The target is a PepSY domain-containing protein from Pseudomonadota.

Target sequence: MTHLKPVTLLLSMIAMAGAATAQASDRCDVPEDQWQPQQALEQQLTDQGWTIKNIKVDSGCYEAYAIDADGKRREVYFDPQSLEPVSEDED

Starting nanobody, numbered sequentially along its chain like the target: QVQLQESGGGLVQAGGSLRLSCAASGTTSNIFASGWYRQAPGKERELVASIFTTGFIRYADSVKGRFTISRDNAKNTVYLQMNSLKPEDTAVYYCAVAKRRKRSTSGRYDYWGQGTQVTVSS

A model of the two together, with the target as the first chain:
């Protein structure tokens, strides 16, 4: 015998204390667990006859300093997942 | 805006060769990458080859060693030399170009040609 079951509709005010996810202004936007190893980039460049001087990480990309197959100095950003060149801003 | 005109497709026997051309016109000064894609009936479109203003070149594994991409900057024309053709190379071949952008848009192409048919008979 239960007569007193008031249905209390609890209005759940979901407080959206969301951390605002600021989008990086980096040139490449690839999560680090999706990066190809730097050695994979090195292999692709040397297979095409490039001589690598240095590779560093900058703006979320690999940045290669190299001499291409024609002997021209190159400074090129590469997407760390696709390993394709990333365009630069127009001059 | 860029306009692309493909040529060089046709019918060829297996083991033969074709050379595709893609002439670009319009505002071509901001092109960063040019490429060839192909689509066979009932299959998804796939990259065949791409060439970048940086001198970097990419090939699909299935065409590596048989196809050569090149660019003539004076003519604003990209070529695909296709040697040792196989029946599985039968497809519509599309030329595409990508413009410069501030952020990576790997694999994204902004302008496309109408396509040229390549048919390789056995």
């Amino acid at each position: 015998m239960t007569h007193l079951k008031p249905v209390t509709l609890l209005l759940s005010m979901i407080a959206m204390a969301g951390a605002a996810t600021a989008q990086a202004s980096d040139r490449c936007d690839v999560p680090e667990d999706q990066w190809q190893p730097q050695q994979a980039l090195e292999q692709q460049l040397t297979d095409q006859g490039w001589t690598i001087k240095n590779i560093k990480v900058d703006s979320g990309c690999y940045e290669a300093y190299a001499i291409d197959a024609d002997g021209k100095r190159r400074e090129v950003y590469f997407d760390p997942q696709s390993l394709e060149p990333v365009s630069e801003d127009e001059d | 805006q860029v306009q692309l005109q493909e040529s060089g497709g046709g019918l060829v026997q297996a083991g033969g060769s074709l050379r595709l051309s893609c002439a670009a016109s319009g505002t071509t000064s901001n092109i960063f990458a040019s490429g060839w894609y192909r689509q066979a009936p009932g299959k998804e479109r796939e990259l065949v080859a791409s060439i970048f203003t940086t001198g970097f070149i990419r090939y699909a594994d299935s065409v590596k060693g048989r196809f050569t991409i090149s660019r003539d900057n004076a003519k604003n024309t990209v070529y695909l030399q296709m040697n040792s053709l196989k029946p599985e190379d039968t497809a519509v071949y599309y030329c595409a170009v990508a413009k410069r952008r501030k952020r990576s848009t790997s694999g994204r192409y902004d302008y496309w040609g109408q396509g040229t048919q390549v048919t390789v008979s056995s």

All structures and binding effects described here are computed, not measured.

## Step 1: G55Q

G55, in the binder's CDR2, only grazes the target's Q48, W50 and R74. What does G55Q do?

Computed binding goes down. Q55 makes only marginal contacts, and the binder's T54 loses its backbone hydrogen bond to target R74. A side chain here may disturb the loop.

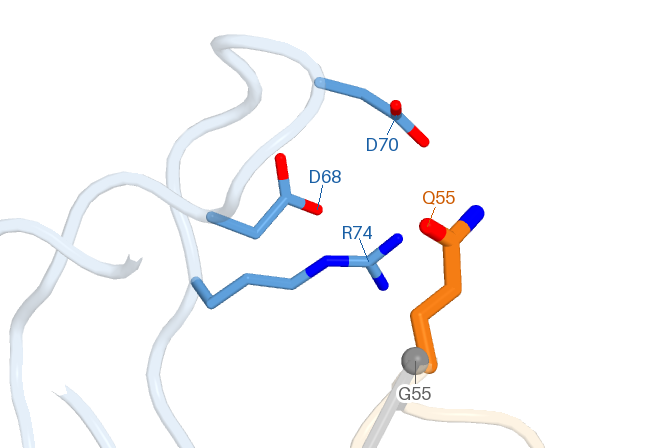
G55Q near target D68, D70 and R74, with the old residue gray, the new one orange and the target blue. These views use one predicted model apiece and draw its polar contacts as dashes; the discussion ignores those that don't recur across predictions.

## Step 2: N30R+F32Y+R58N

In CDR1, N30 brushes target E90 and F32 packs against target P85, V86 and S87. In CDR2, R58 bonds to the target's S82 backbone and forms a salt bridge with its E84. How does N30R+F32Y+R58N fare?

Predicted affinity falls. Y32 adds hydrogen bonds to the target backbone, but R30 and N58 hardly reach the target. Losing the R58 contacts may matter, though no mutation is isolated.

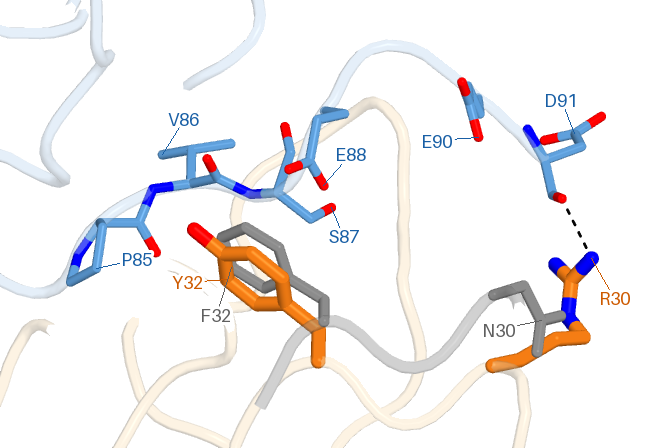
F32Y and N30R with target P85 to E88, E90 and D91.

## Step 3: T54V

T54 in CDR2 rests on target V76 and bonds through its backbone to target R74. What follows from T54V?

The modelled interaction gets stronger, and this becomes the parent sequence. V54 loses the hydrogen bond but packs against both V76 and P85 of the target. Swapping a hydroxyl for a methyl probably suits this nonpolar patch.

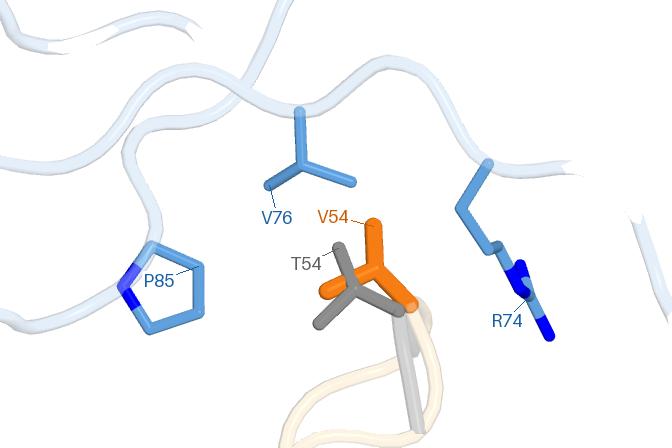
T54V with target R74, V76 and P85.

## Step 4: V54D+R100K+K102Q

V54 sits on target V76 and P85. In CDR3, R100 touches target S87 and D89, and K102 touches target E90. What about V54D+R100K+K102Q?

Computed binding goes down sharply. D54 trades its packing for a salt bridge with target R74, K100 retains only S87, and Q102 stays on E90. A charge on the nonpolar patch is a plausible cause, but the other mutations may contribute.

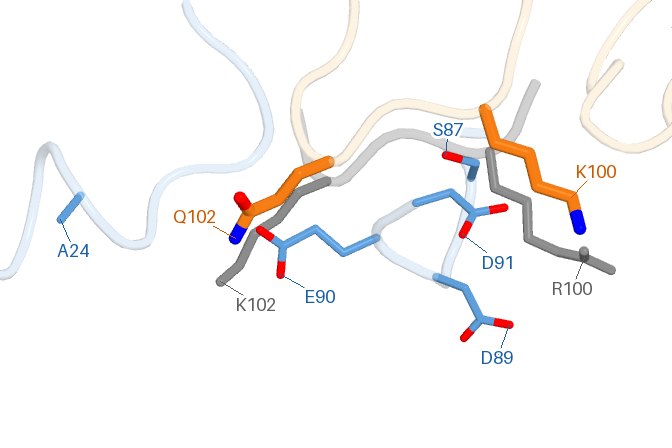
K102Q and R100K with target A24, S87 and D89 to D91.

## Step 5: R103Q

R103 in CDR3 hydrogen-bonds to the target backbone at A24 and D26. Does R103Q matter?

It is predicted to be harmless, and the parent sequence stays. Q103 keeps the D26 bond, suggesting that a neutral polar group is enough.

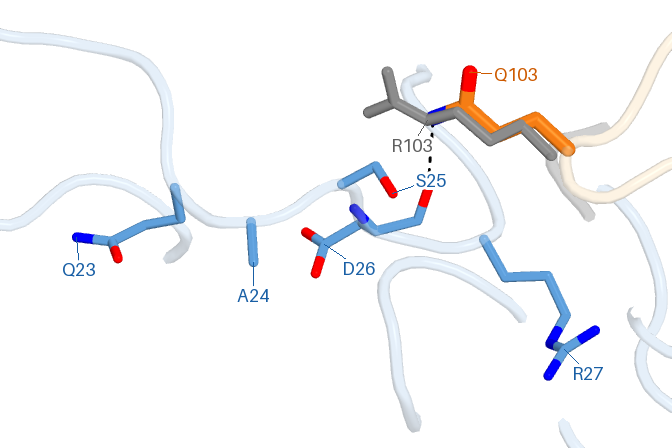
R103Q with target Q23 to R27.

## Step 6: F56L+I57T+K102R

F56 in CDR2 packs against target Q44, L45, Q48, F78 and P85. The backbone of I57 bonds to target Q48, and K102 touches target E90. How does F56L+I57T+K102R compare?

This design is predicted to bind better and becomes the parent sequence. L56 nestles among target L45, Q48, W50 and F78, while T57 adds a side-chain bond to Q48. R102 bonds through its backbone to target R27, despite their like charges.

The binder's V54 also leaves target V76 for W50, and its R58 and S106 lose their bonds to target E84. A better CDR2 fit and the new CDR3 bond may outweigh those losses, but the credit cannot be divided.

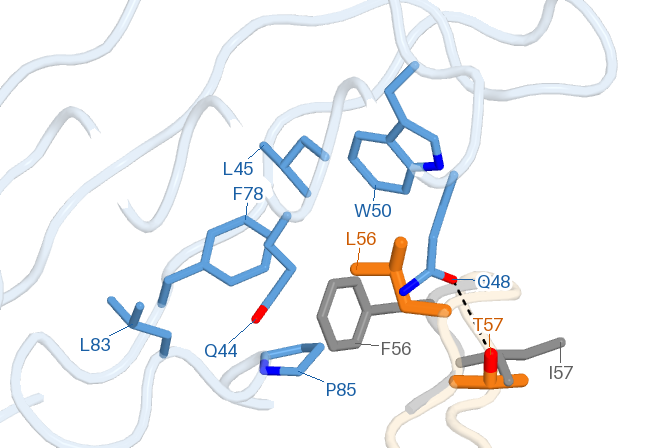
F56L and I57T with target Q44, L45, Q48, W50, F78, L83 and P85.

## Step 7: R58L+R101S+R102T

R58 now bonds to the target's S82 and L83 backbone and touches its E84. The backbones of R101 and R102 bond to target S87 and R27, respectively. What happens with R58L+R101S+R102T?

Predicted affinity holds steady, so the parent sequence is unchanged. L58 packs against target Q44 and E84, S101 loses its bond, and T102 keeps the R27 bond while touching target D89. These arginines seem replaceable, although gains and losses could be cancelling.

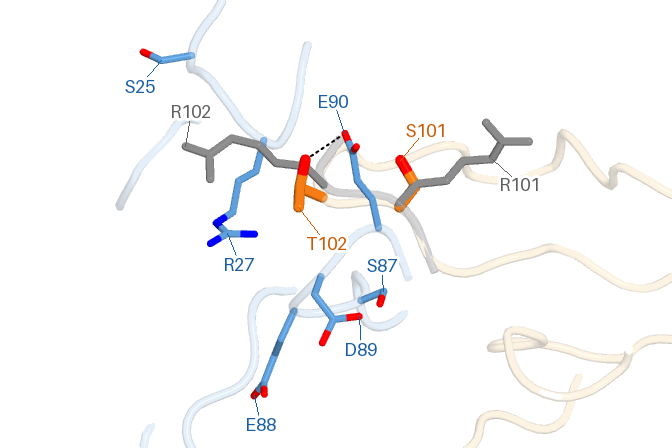
R102T and R101S with target S25, R27 and S87 to E90.

## Step 8: S106P

S106 in CDR3 touches target D79 and hydrogen-bonds to target S82. What is the effect of S106P?

Computed binding goes up, and the proline joins the parent sequence. P106 packs against D79 and S82 without the hydrogen bond, while the binder's R102 gains contacts with target S25 and D26. Proline restricts the backbone and may hold the loop in a favorable shape.

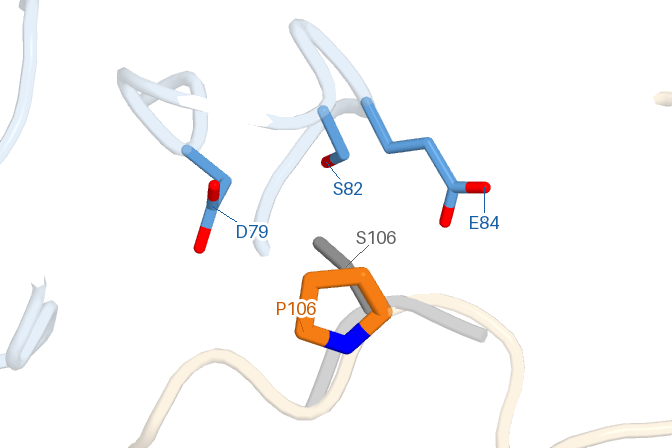
S106P with target D79, S82 and E84.

## Step 9: R103H

R103 still bonds to the target's A24 and D26 backbone. How does R103H do?

The modelled interaction is about as strong as before, and arginine stays. H103 keeps the D26 bond and leans on target R27. As with glutamine, the bond to A24 seems dispensable.

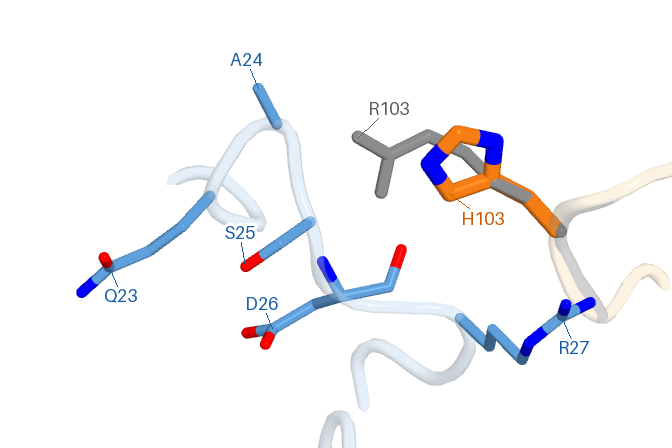
R103H with target Q23 to R27.

## Step 10: V54L+L56F+R101H

V54 contacts target W50, R74 and P85, and L56 contacts target L45, Q48, W50 and F78. R101 has its backbone bond to target S87. What does V54L+L56F+R101H bring?

Predicted affinity falls steeply. Neither L54 nor F56 packs against target W50, and the binder's T57 loses its side-chain bond to target Q48. H101 keeps its bond, but neighboring R102 loses contacts with target S25 and D26. Crowding in CDR2, a disturbed CDR3 or both could be responsible.

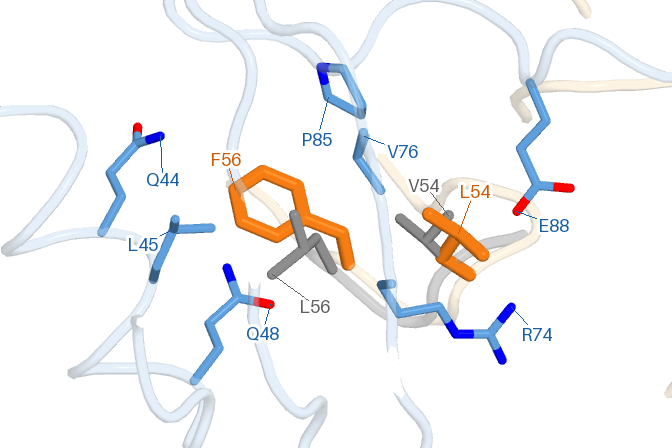
L56F and V54L with target Q44, L45, Q48, R74, V76, P85 and E88.

## Step 11: S104R

S104 in CDR3 lies against target C28, D79 and V86, hydrogen-bonds to D79, and pairs backbones with target R27. What comes of S104R?

The variant is predicted to bind worse. R104 merely skims R27, and the binder's R102 loses its contacts with target S25 and D26. Arginine is probably too large for the site, even with an aspartate nearby.

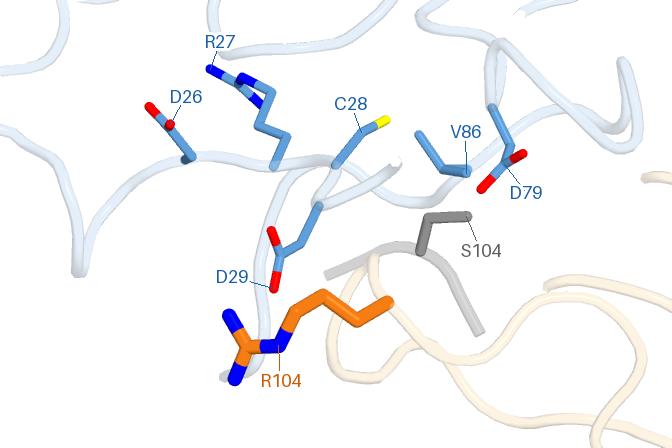
S104R with target D26 to D29, D79 and V86.

## Step 12: S104M

S104 retains its bonds to target R27 and D79 in the parent sequence. What about the uncharged S104M?

The modelled interaction gets weaker. M104 packs only against target V86, and the binder's R102 loses bonds to target D26 and R27. Both replacements suggest that a small polar residue lets this loop lie close to the target.

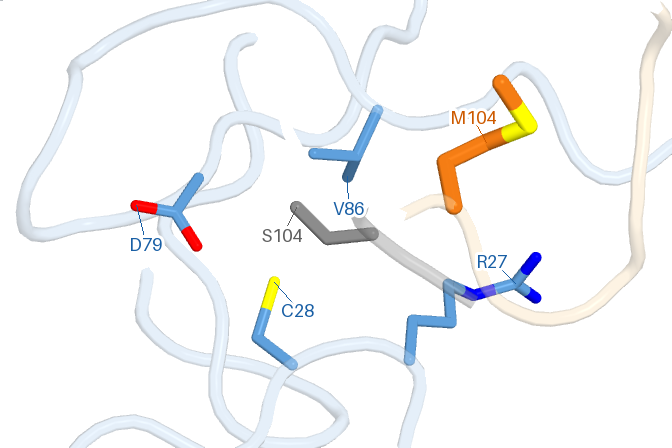
S104M with target R27, C28, D79 and V86.

## Step 13: T57R

T57 bonds to target Q48 through both backbone and side chain. Does T57R change things?

Computed binding barely moves, so threonine stays. R57 keeps just the backbone bond, which suggests that the side-chain bond is not essential.

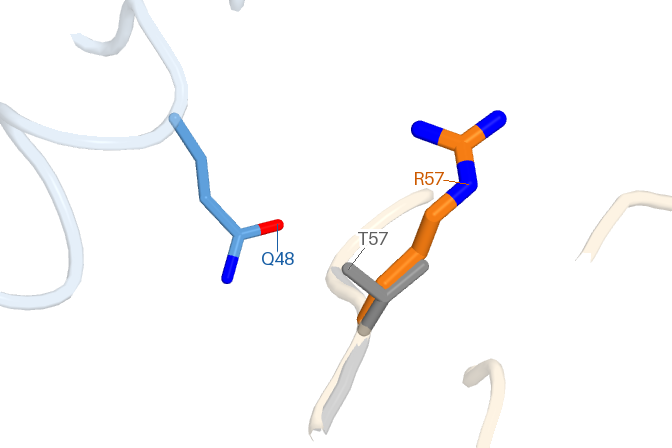
T57R with target Q48.

## Step 14: F52L

F52 in CDR2 packs against target E84 and P85. How does F52L fare?

It is predicted to be very harmful. The binder can no longer be placed on the target with confidence, so there are no reliable contacts to compare. Aromatic rings stack well on proline, and leucine may be unable to supply that flat surface.

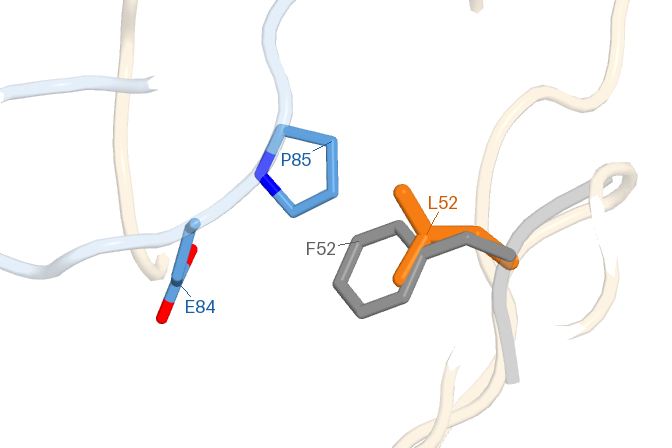
F52L with target E84 and P85.

## Step 15: T53N

T53 in CDR2 has only slight contact with target R74. What does T53N do?

Predicted affinity is essentially unchanged, and the mutation is not kept. N53 just brushes target E88, so this position appears peripheral.

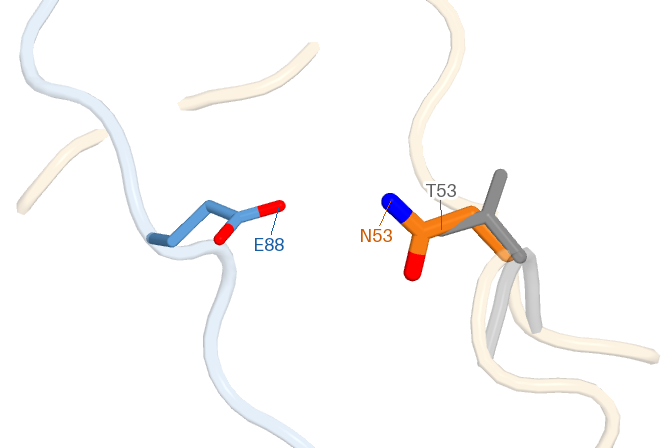
T53N with target E88.

## Step 16: R101Y

R101 holds target S87 through a backbone hydrogen bond. What follows from R101Y?

The modelled interaction gets much weaker. Y101 keeps that bond, packs against target D79 and V86, and bonds to D79, but the binder's R102 loses contacts with target S25 and D26. The ring may intrude where the binder's S104 sits and unsettle the loop. That would fit the earlier combinations, in which serine here is tolerated and histidine accompanies a large drop.

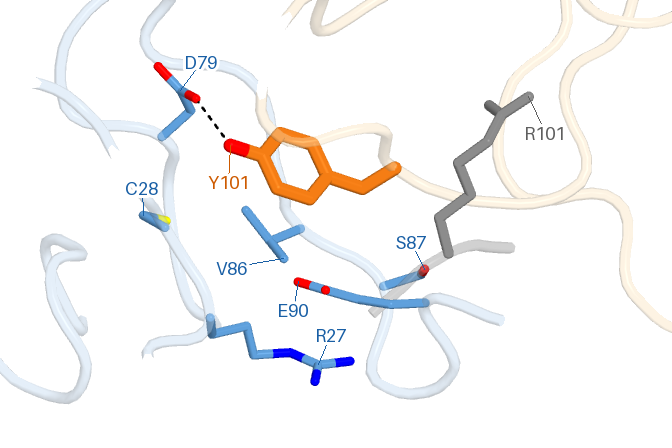
R101Y with target R27, C28, D79, V86, S87 and E90, the old binder overlaid on the new pose.

## Step 17: R58Y+R100Y+P106Y

R58 bonds to the target's S82 backbone, R100 touches target S87 and E90, and P106 rests on target D79 and S82. How does R58Y+R100Y+P106Y compare?

Computed binding goes down. Y58 makes broad contact with target Q44 and L83 to P85, Y100 touches target S87 and D89, and Y106 touches target S82 and E84. Meanwhile the binder's V54 leaves target P85, and its R102 leaves target S25. Removing the proline may contribute, but no single mutation can be blamed.

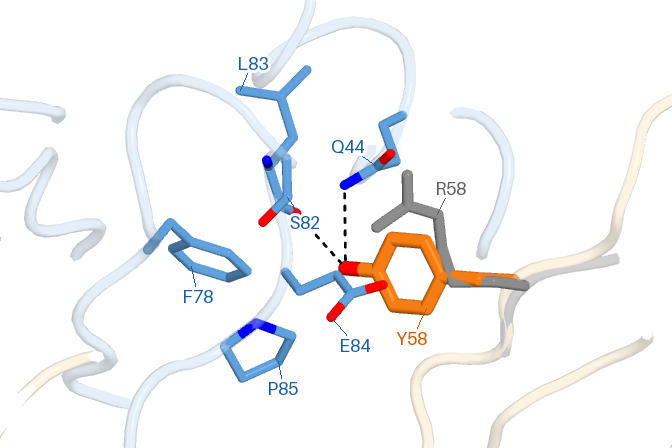
R58Y with target Q44, F78 and S82 to P85.

## Step 18: F32W

F32 covers target P85, V86 and S87. What is the effect of F32W?

Predicted affinity stays level, and phenylalanine remains. W32 keeps the packing and bonds to the P85 backbone, while the binder's R102 trades contacts with target S25 and D26 for packing on R27. There seems to be room for a larger ring, but no net benefit.

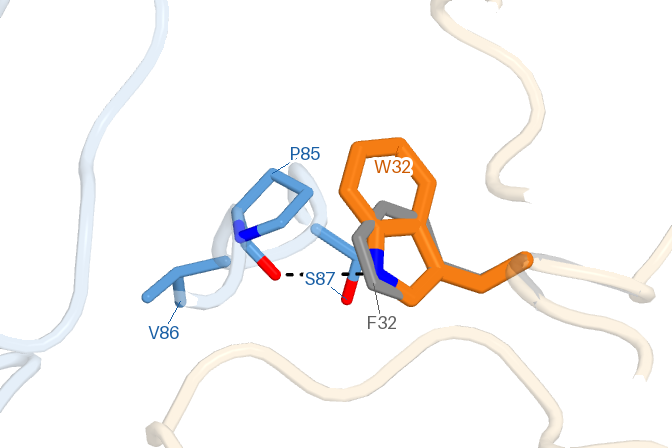
F32W with target P85, V86 and S87.

## Step 19: F32Y

With F32 still on target P85, V86 and S87, what does F32Y do alone?

It is predicted to be harmless and is not carried forward. Y32 packs only against S87, so the contacts do not explain the unchanged result. The drop in step 2 may therefore come from the other mutations, although the parent sequence differs.

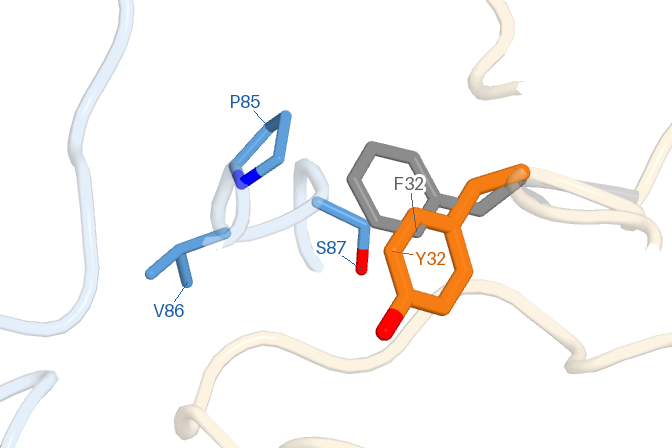
F32Y with target P85, V86 and S87.

## The final design

The best design, from step 8, carries T54V+F56L+I57T+K102R+S106P. It is predicted to bind far better than the starting nanobody, with a confidently modelled interface.

Final sequence: QVQLQESGGGLVQAGGSLRLSCAASGTTSNIFASGWYRQAPGKERELVASIFTVGLTRYADSVKGRFTISRDNAKNTVYLQMNSLKPEDTAVYYCAVAKRRRRSTPGRYDYWGQGTQVTVSS

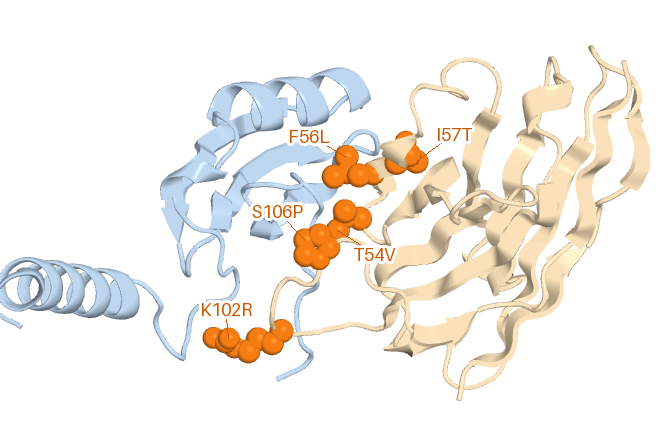
The final complex, with the target pale blue, the binder pale orange and the mutated side chains as orange spheres.

## What this target wants

In CDR2, the predictions favor phenylalanine at binder position 52, against target E84 and P85, and compact nonpolar residues at 54 and 56, on the patch formed by target L45, W50, F78 and P85. Valine at 54 helps by itself, whereas leucine at 56 is supported only in combination. Glycine is preferred to glutamine at 55.

In CDR3, they favor serine at 104, beside target D79, and proline at 106. These probably help the loop hold its bonds to the target's S25 to R27 stretch.

There is more freedom elsewhere. Binder position 32 accepts any of phenylalanine, tyrosine and tryptophan, and 53, 57 and 103 tolerate the polar replacements tried.

The predictions argue against leucine at 52, long side chains at 104, tyrosine at 101 and, less certainly, a negative charge at 54. A residue's new contacts are no guarantee of better computed binding, especially when its neighbors lose theirs.